Editing a nanobody against TdcF

A threonine on a surface helix of TdcF, a bacterial reactive intermediate deaminase, sits where two loops of this nanobody meet their target. The structures here are all models, so every effect on binding is a computed prediction, not a measurement.

Target sequence: MKREVVRVEPISTWLERWKAPASVVTCAGNMVFVSGLPPFDPATGEIAAGASIERQSELVMEQLKLCLVTAGASLDSVMKCNVFCTSAKHFATFNAVYARYFPKDPPTRIFVCIPEWTGPFDVEIDCIAMV

Starting nanobody: QVKLEESGGGLVQAGGSLRLSCAASGRTDGILSMGWFRQTPGKERELVAAIGWRSGSTHYADSVKGRFTISRDNAKSTVYLQMNSLKPEDTAVYYCAAIFWHSLFAYWGPGTQVTVSS

Predicted complex (target, then binder):
């Protein structure tokens, strides 16, 4: 199978400005891979540093949904999510937001807290989906 | 090559409605998704709405949720944007976009002006 890159606007543009060496979406066969992304503020294209955990969670979930839709997938076709955060204290707040996007038969998931990372944000999610 | 052509723009009073259409012609096999973006002078293009071509799944910008509806007609290779309860803030050039399987970039239409007067 050949790996293909899919641009997701405006996120691909924002990621390029941030100079992250990653594609927003890649596909091979019927598989779709969505990058872990910082929570971008859609009004400015900047990382939503200092936003509440609820707002950061909403932003990363909305970005995930946009990436899936753009790649021809949907939330219903997600097989796996990897969730990363800065503190276990965020678990309940993130889950409340997350459950709005996966209300029935949610995909497999890992939720992991990281002691350090370099970005000025607290939540990140990636996923694998099928078309 | 694919060609995108928008129509349905124009002048409308606040509170009114417009329906935009974007027809894709040429090589239309392999469309993954289509969508609408808008741009005002001096600002970045912003997402308005997107639709997955096969799935029909939709995504909307917060500023238009509940007022705008994206839909598609796969047989006509056409995407629509129904815009209700229009506000002066919706004034912009609206661009149709398409993403194809195996494509490294989005394809864009030439844009159509929407002007909402108070």
């Amino acid at each position: 199978m050949k790996r293909e890159v899919v641009r997701v606007e405006p996120i691909s543009t924002w990621l390029e400005r941030w100079k992250a060496p990653a594609s927003v979406v890649t596909c091979a066969g019927n598989m779709v891979f969505v990058s872990g992304l910082p929570p971008f503020d859609p009004a400015t294209g900047e990382i939503a540093a200092g936003a509440s955990i609820e707002r950061q969670s909403e932003l990363v979930m909305e970005q995930l949904k946009l990436c899936l839709v753009t790649a021809g997938a949907s939330l219903d076709s997600v097989m796996k999510c990897n969730v990363f955060c800065t503190s276990a204290k965020h678990f309940a707040t993130f889950n409340a937001v997350y459950a709005r996007y996966f209300p029935k038969d949610p995909p497999t998931r890992i939720f992991v807290c990281i002691p350090e990372w370099t970005g000025p944000f607290d939540v990140e999610i990636d996923c694998i989906a099928m078309v | 090559q694919v060609k995108l052509e928008e129509s349905g723009g124009g002048l409308v009073q606040a509170g009114g409605s417009l329906r935009l259409s974007c027809a894709a012609s040429g090589r239309t096999d392999g469309i993954l998704s289509m969508g609408w973006f808008r741009q005002t002078p001096g600002k970045e293009r912003e997402l308005v709405a997107a639709i997955g071509w096969r799935s029909g799944s939709t995504h909307y910008a917060d500023s238009v949720k509940g007022r705008f509806t994206i839909s598609r007609d796969n047989a006509k290779s056409t995407v629509y944007l129904q815009m209700n309860s229009l506000k002066p803030e919706d004034t912009a050039v609206y661009y149709c976009a398409a993403i194809f399987w195996h494509s490294l970039f989005a394809y864009w239409g030439p844009g159509t002006q929407v002007t909402v007067s108070s």

Numbering runs sequentially along each chain, not by an antibody scheme. The threonine is target T70. Binder S33 in CDR1 hydrogen-bonds to its backbone, and I99 in CDR3 rests against it. CDR2 lies along the same helix, while CDR3 also reaches the strand carrying target E4 to R7. The framework adds salt bridges, from binder E44, D62 and K65 to target R17, R55 and E62 respectively. Each round edits the current lead, the best design so far, and is compared with it.

The first round makes H102→P + L104→I in CDR3, and the design ranks about the same. Proline gives up the histidine's hydrogen bond to target E4, and isoleucine lies against target V6 where leucine met V5. Binder H59 also loses contact with target E62. This edge of the interface seems to tolerate rearrangement. The starting design remains the current lead.

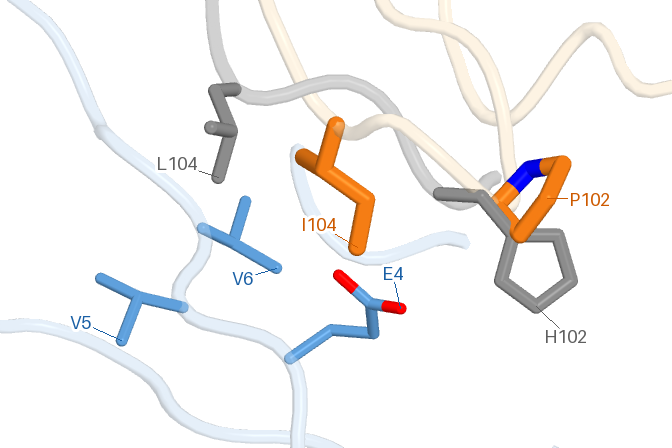
H102→P + L104→I beside target E4, V5 and V6, with the old binder overlaid on the new pose, old side chains in gray, new ones in orange and target residues in blue. These views use one predicted model apiece and draw its polar contacts as dashes; the description keeps to bonds found in a majority of the models.

I31→R, in CDR1, ranks worse and is dropped. The isoleucine has no steady contact with the target, yet with arginine the complex cannot be modelled with confidence. The contacts do not explain why.

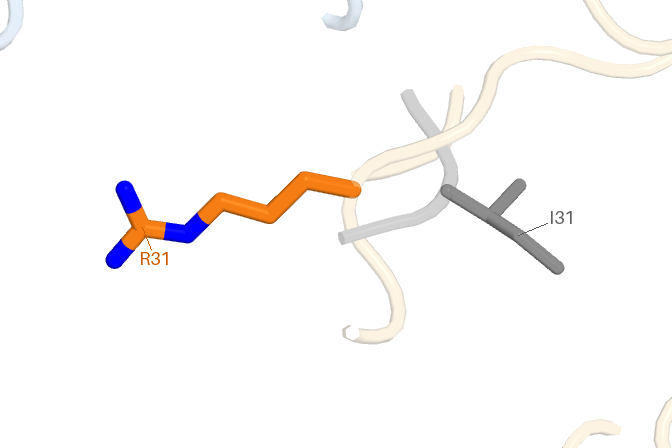
I31→R overlaid on the lead's pose, with no target residue near enough to draw.

G52→R + F105→S, in CDR2 and CDR3, also ranks worse. In the current lead, the glycine grazes target V69 and the phenylalanine grazes target R7, but the variant has no reliable placement. A long arginine may not fit where glycine approaches the helix, though the pair does not separate the two effects. Neither edit is kept.

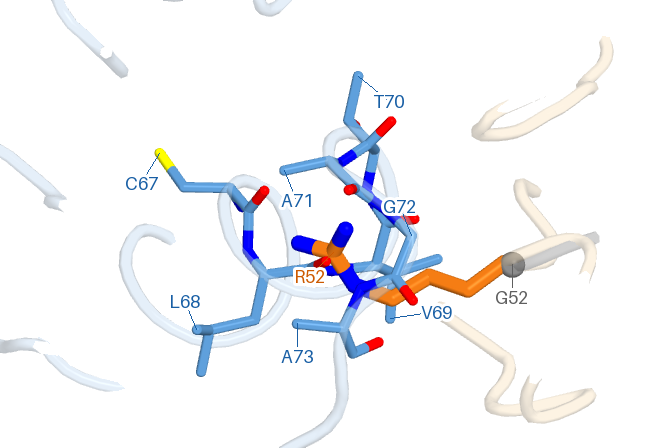
G52→R overlaid on the lead's pose, near target V69, T70 and A71.

With S57→E + A106→P, in CDR2 and CDR3, the design ranks far better. Serine only skims target V69, A73 and S74. The longer glutamate lies against target K65, V69, S74 and L75, and hydrogen-bonds to the backbone of L75. Position 106 trades a faint contact with target R7 for one with E9, binder F105 settles against R7, and binder D62 is no longer close to the like charge of target E62.

Glutamate's reach suggests a gain in fit, and proline may stiffen CDR3, but the credit belongs to the pair. Both edits enter the current lead.

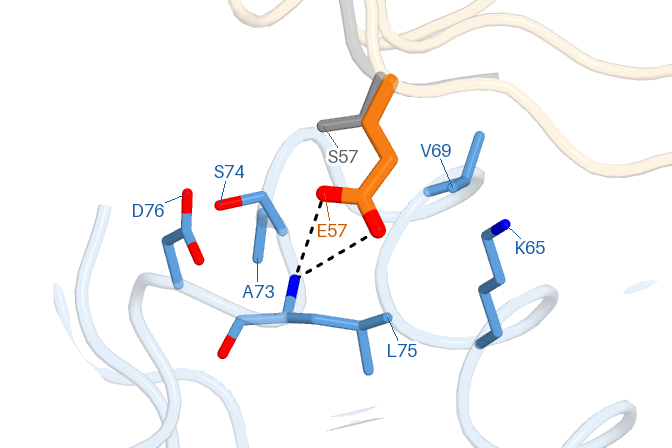
S57→E among target K65, V69, S74 and L75.

W101→K, in CDR3, ranks far better and is carried forward. Tryptophan rests on target C27, whereas lysine leaves that contact and only brushes target E4. A flexible, positive side chain may suit the neighbourhood of this glutamate better than a bulky ring, although no salt bridge appears. Giving up a hydrophobic contact can evidently go with better predicted binding.

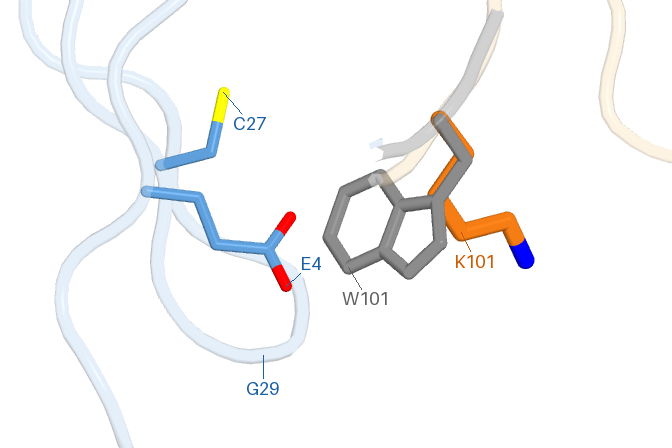
W101→K with target E4, C27 and G29.

Next comes G52→L in CDR2, which ranks far worse and is discarded. Glycine makes slight contact with target V69, and with leucine the nanobody finds no dependable pose. This edit stands alone, so the loss traces to position 52. There may be no room for a large side chain, or the loop may need glycine's backbone freedom.

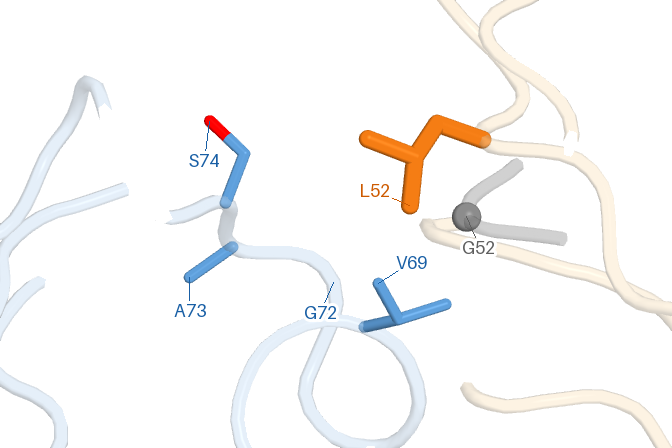
G52→L near target V69, G72, A73 and S74.

S33→R + K101→G, in CDR1 and CDR3, ranks far worse. The pair removes both the serine bonded to target T70 and the lysine near target E4, and the resulting model is too uncertain to read. Arginine could crowd the helix, and glycine supplies no charge, so either might contribute. The current lead is unchanged.

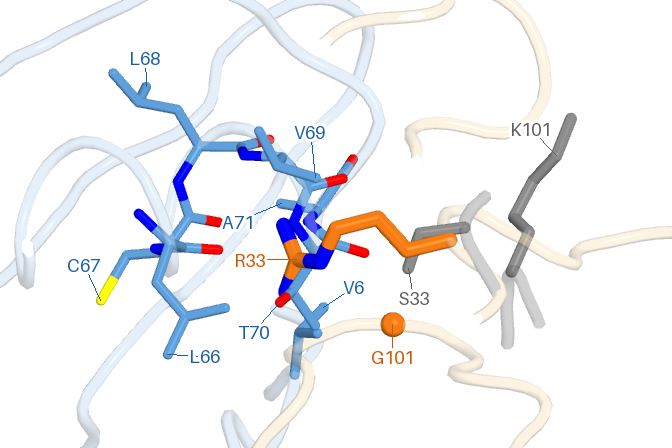
S33→R + K101→G overlaid on the lead's pose, with target V6, L66, V69, T70 and A71.

The design carrying I31→R + F105→G, in CDR1 and CDR3, ranks better and becomes the current lead. Position 31 still has no steady target contact, and glycine merely approaches target R7 where phenylalanine lay against it. Binder E57 loses its contact with target K65 and its bond to L75, binder L104 leaves target V5, and binder D62 again comes near target E62.

These changes do not explain the gain. I31→R ranked worse alone in the starting design, so either F105→G drives the improvement or the arginine behaves differently in this context.

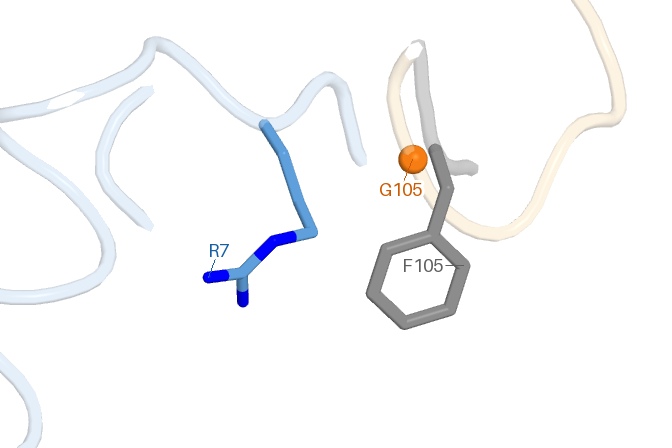
F105→G beside target R7.

I99→L, in CDR3, ranks far worse and is set aside. Both side chains lie against target T70, so the contacts offer no clear cause. The two are isomers, but isoleucine branches nearer the backbone, and that shape may fit the threonine or support the loop in a way leucine cannot.

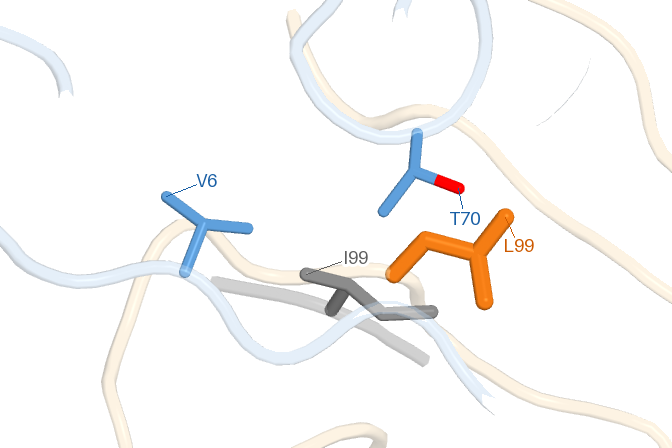
I99→L with target V6 and T70.

For S33→H + A50→V, in CDR1 and CDR2, the ranking is far worse. Histidine keeps the hydrogen bond to the backbone of target T70 and also reaches A71. Valine presses on target L66, which alanine only skims, and binder R54 gains target V131. However, binder L32 loses A71 and binder I99 loses T70. The added bulk may push these neighbours off the helix. Both edits are dropped.

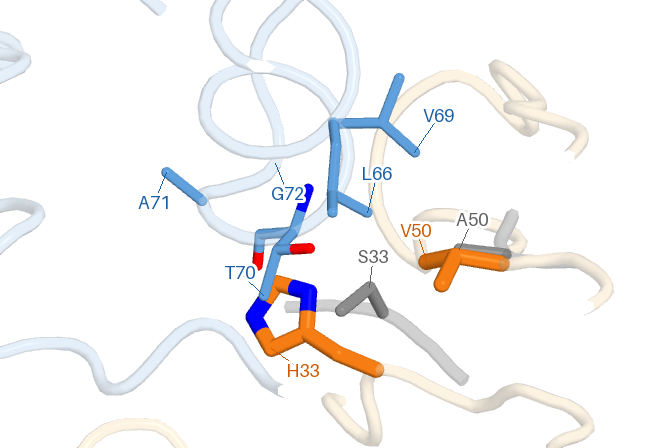
S33→H + A50→V along target L66, V69, T70 and A71.

S33→D + P106→A, in CDR1 and CDR3, ranks far worse as well and is not kept. Serine's bond to target T70 and proline's contact with target E9 give way to an uncertain pose. Aspartate normally cannot donate a hydrogen bond to a backbone carbonyl as serine can, and alanine restrains a loop less than proline. Either could matter.

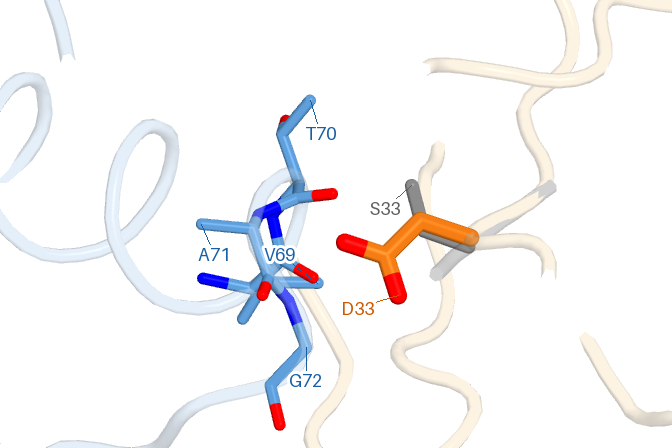
S33→D overlaid on the lead's pose, near target V69, T70, A71 and G72.

K101→Y, in CDR3, ranks far worse, so lysine stays. Tyrosine makes no steady target contact in place of lysine's light touch on E4. Binder H102 loses its hold on E4, and binder L32 leaves target A71, while binder W53 gains contacts with A71 and G72, including a backbone hydrogen bond. Lysine has now outranked both tryptophan and tyrosine, which suggests that this spot favors positive charge, flexibility or both over an aromatic ring.

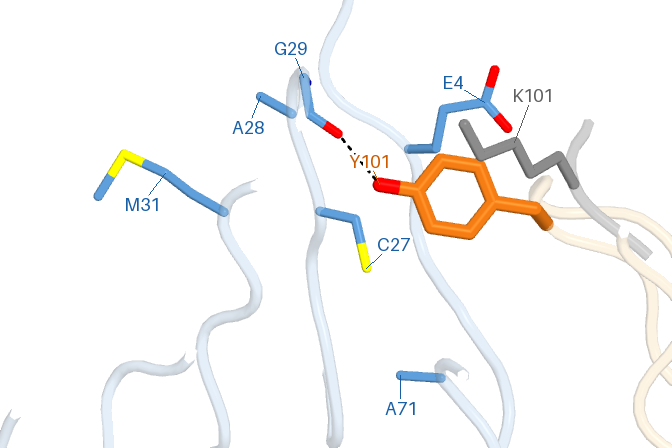
K101→Y with target E4, C27, M31 and A71.

L104→F + G105→N, both in CDR3, leaves the ranking about where it was. Phenylalanine lies across target V5 and R7, where leucine only grazes R7, and asparagine stays as loosely placed by R7 as glycine. Binder H102 adds a backbone hydrogen bond to target E4. The extra contact brings no clear predicted benefit, and the current lead stands.

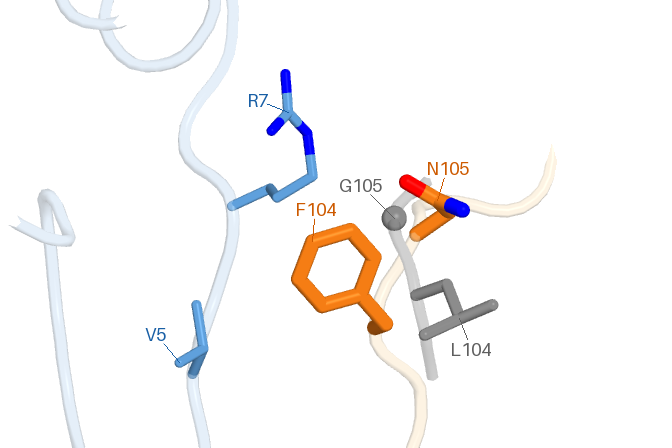
L104→F + G105→N beside target V5 and R7.

A50→W + L104→S, in CDR2 and CDR3, ranks far worse and is discarded. Alanine lightly touches target L66 and V69, whereas tryptophan covers L66 and T70 and hydrogen-bonds to T70. Serine, like leucine, just brushes target R7. Binder F37 gains target P10, and binder W53 and R54 gain G72, but binder L32 again loses A71. The large ring may shift the nanobody on the helix, though the loss of leucine could also contribute.

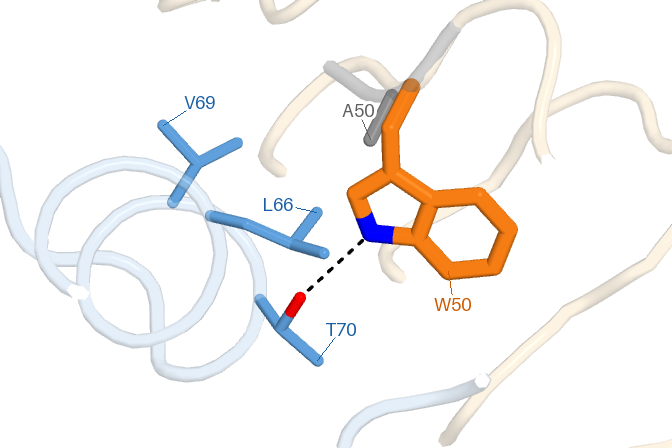
A50→W against target L66, V69 and T70.

With R54→K + L104→F, in CDR2 and CDR3, the design ranks about the same. Lysine keeps the positive charge but loses arginine's faint contact with target V131, and phenylalanine only grazes target R7 this time. Binder E57 regains its bond to the backbone of target L75. Both edited positions appear peripheral, and neither edit is carried forward.

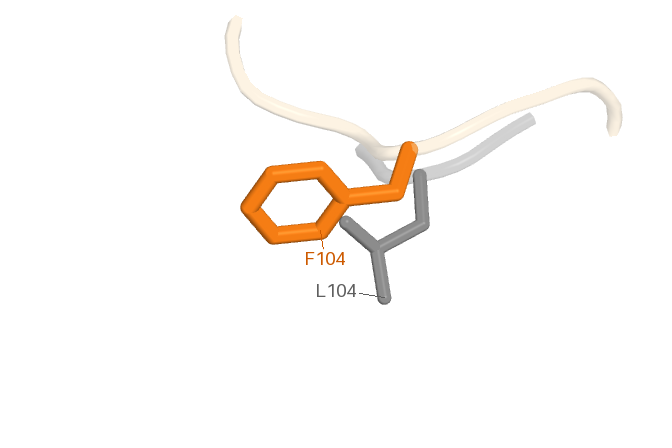
L104→F, with no target residue near enough to draw.

S33→V, in CDR1, ranks far worse. Valine still sits against target T70 but has no hydroxyl to bond with its backbone, and binder L32 loses target A71. This single edit shows that position 33 matters in itself. Since histidine kept the bond in a design that also fell, serine's advantage probably combines hydrogen bonding with small size. Serine is retained.

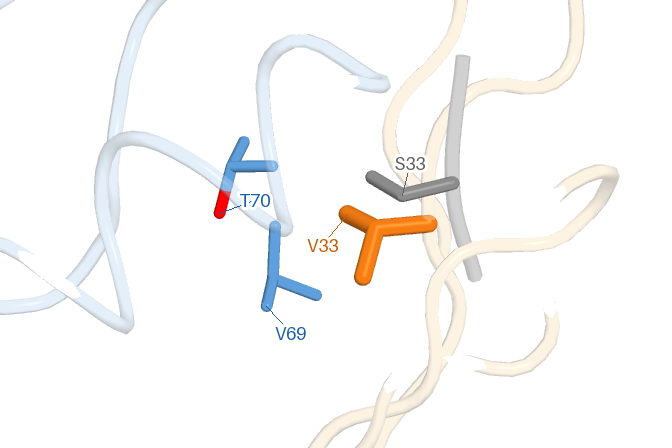
S33→V beside target V69 and T70.

S33→R + S55→G, in CDR1 and CDR2, ranks far worse and is dropped. In the current lead, S33 bonds to target T70 and S55 skims target A73, but the variant's placement is unreliable. The result fits the idea that arginine is too large at position 33, while leaving the effect of S55→G unknown.

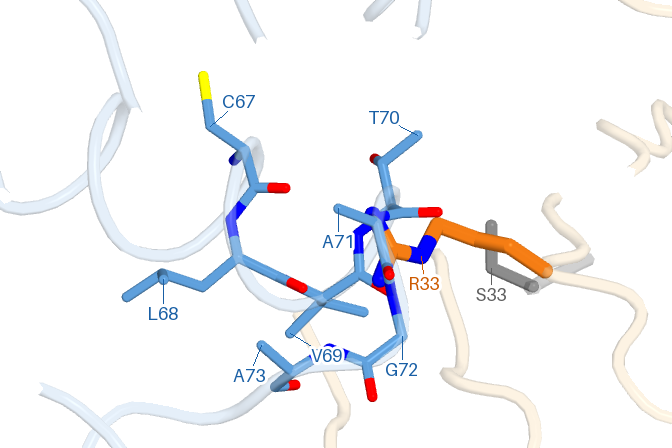
S33→R overlaid on the lead's pose, near target V69, T70, A71 and A73.

G52→L + I99→K, in CDR2 and CDR3, ranks far worse and is not adopted. Glycine by target V69 and isoleucine on T70 are both replaced, and no trustworthy pose emerges. Lysine might bring an unpaired charge into a close contact, but G52→L already caused a large drop alone, so the lysine's share cannot be judged.

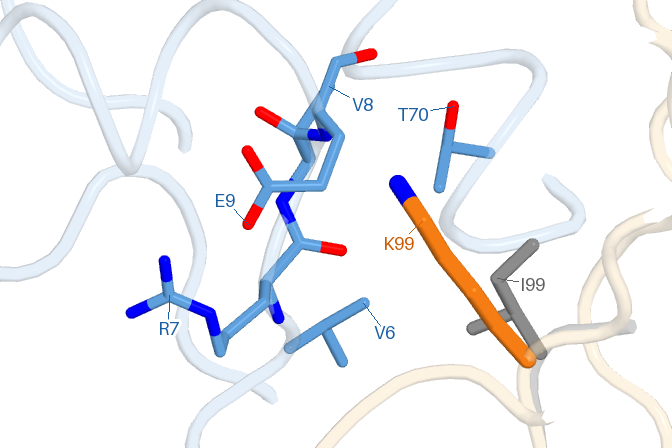
I99→K overlaid on the lead's pose, with target V6, R7, E9 and T70.

The best design overall carries I31→R + S57→E + W101→K + F105→G + A106→P. It ranks far better than the start, and its interface is predicted with confidence.

Final nanobody: QVKLEESGGGLVQAGGSLRLSCAASGRTDGRLSMGWFRQTPGKERELVAAIGWRSGETHYADSVKGRFTISRDNAKSTVYLQMNSLKPEDTAVYYCAAIFKHSLGPYWGPGTQVTVSS

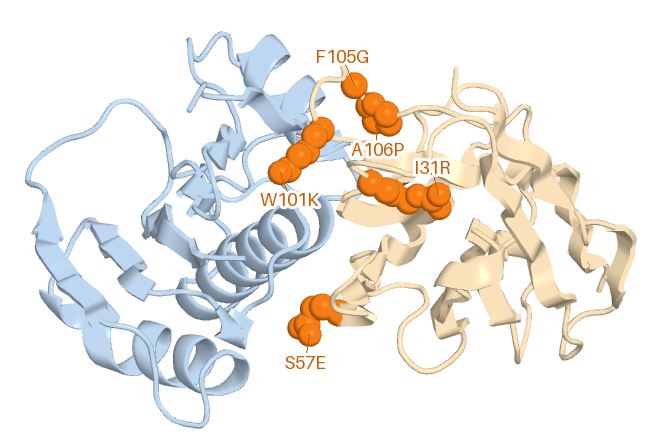
The whole final complex, with the target in pale blue, the binder in pale orange and the side chains that differ from the start as orange spheres.

The predictions favor a binder that fits closely around target T70, with a small hydrogen-bonding serine at position 33, isoleucine at 99, and L32 against target V6 and A71. They favor glycine at 52 and, less certainly, alanine at 50. Glutamate at 57, against target V69 and S74, and proline at 106, against target E9, are supported as a pair. Near target E4, lysine is preferred at 101, while H102 supplies a hydrogen bond that seems less essential.

The rest of the modelled interface comes from residues never edited: binder L47, T58 and H59 along target E62, K65 and L66, binder F37 on target E9, and the framework salt bridges to target R17, R55 and E62. Binder positions 54, 104 and 105 appear more forgiving. The changes to avoid are bulk against the helix, loss of the serine at 33, even a subtle reshaping of 99, and aromatic rings at 101. Added contacts do not reliably improve predicted binding, especially when they come at the expense of those around target T70 and A71.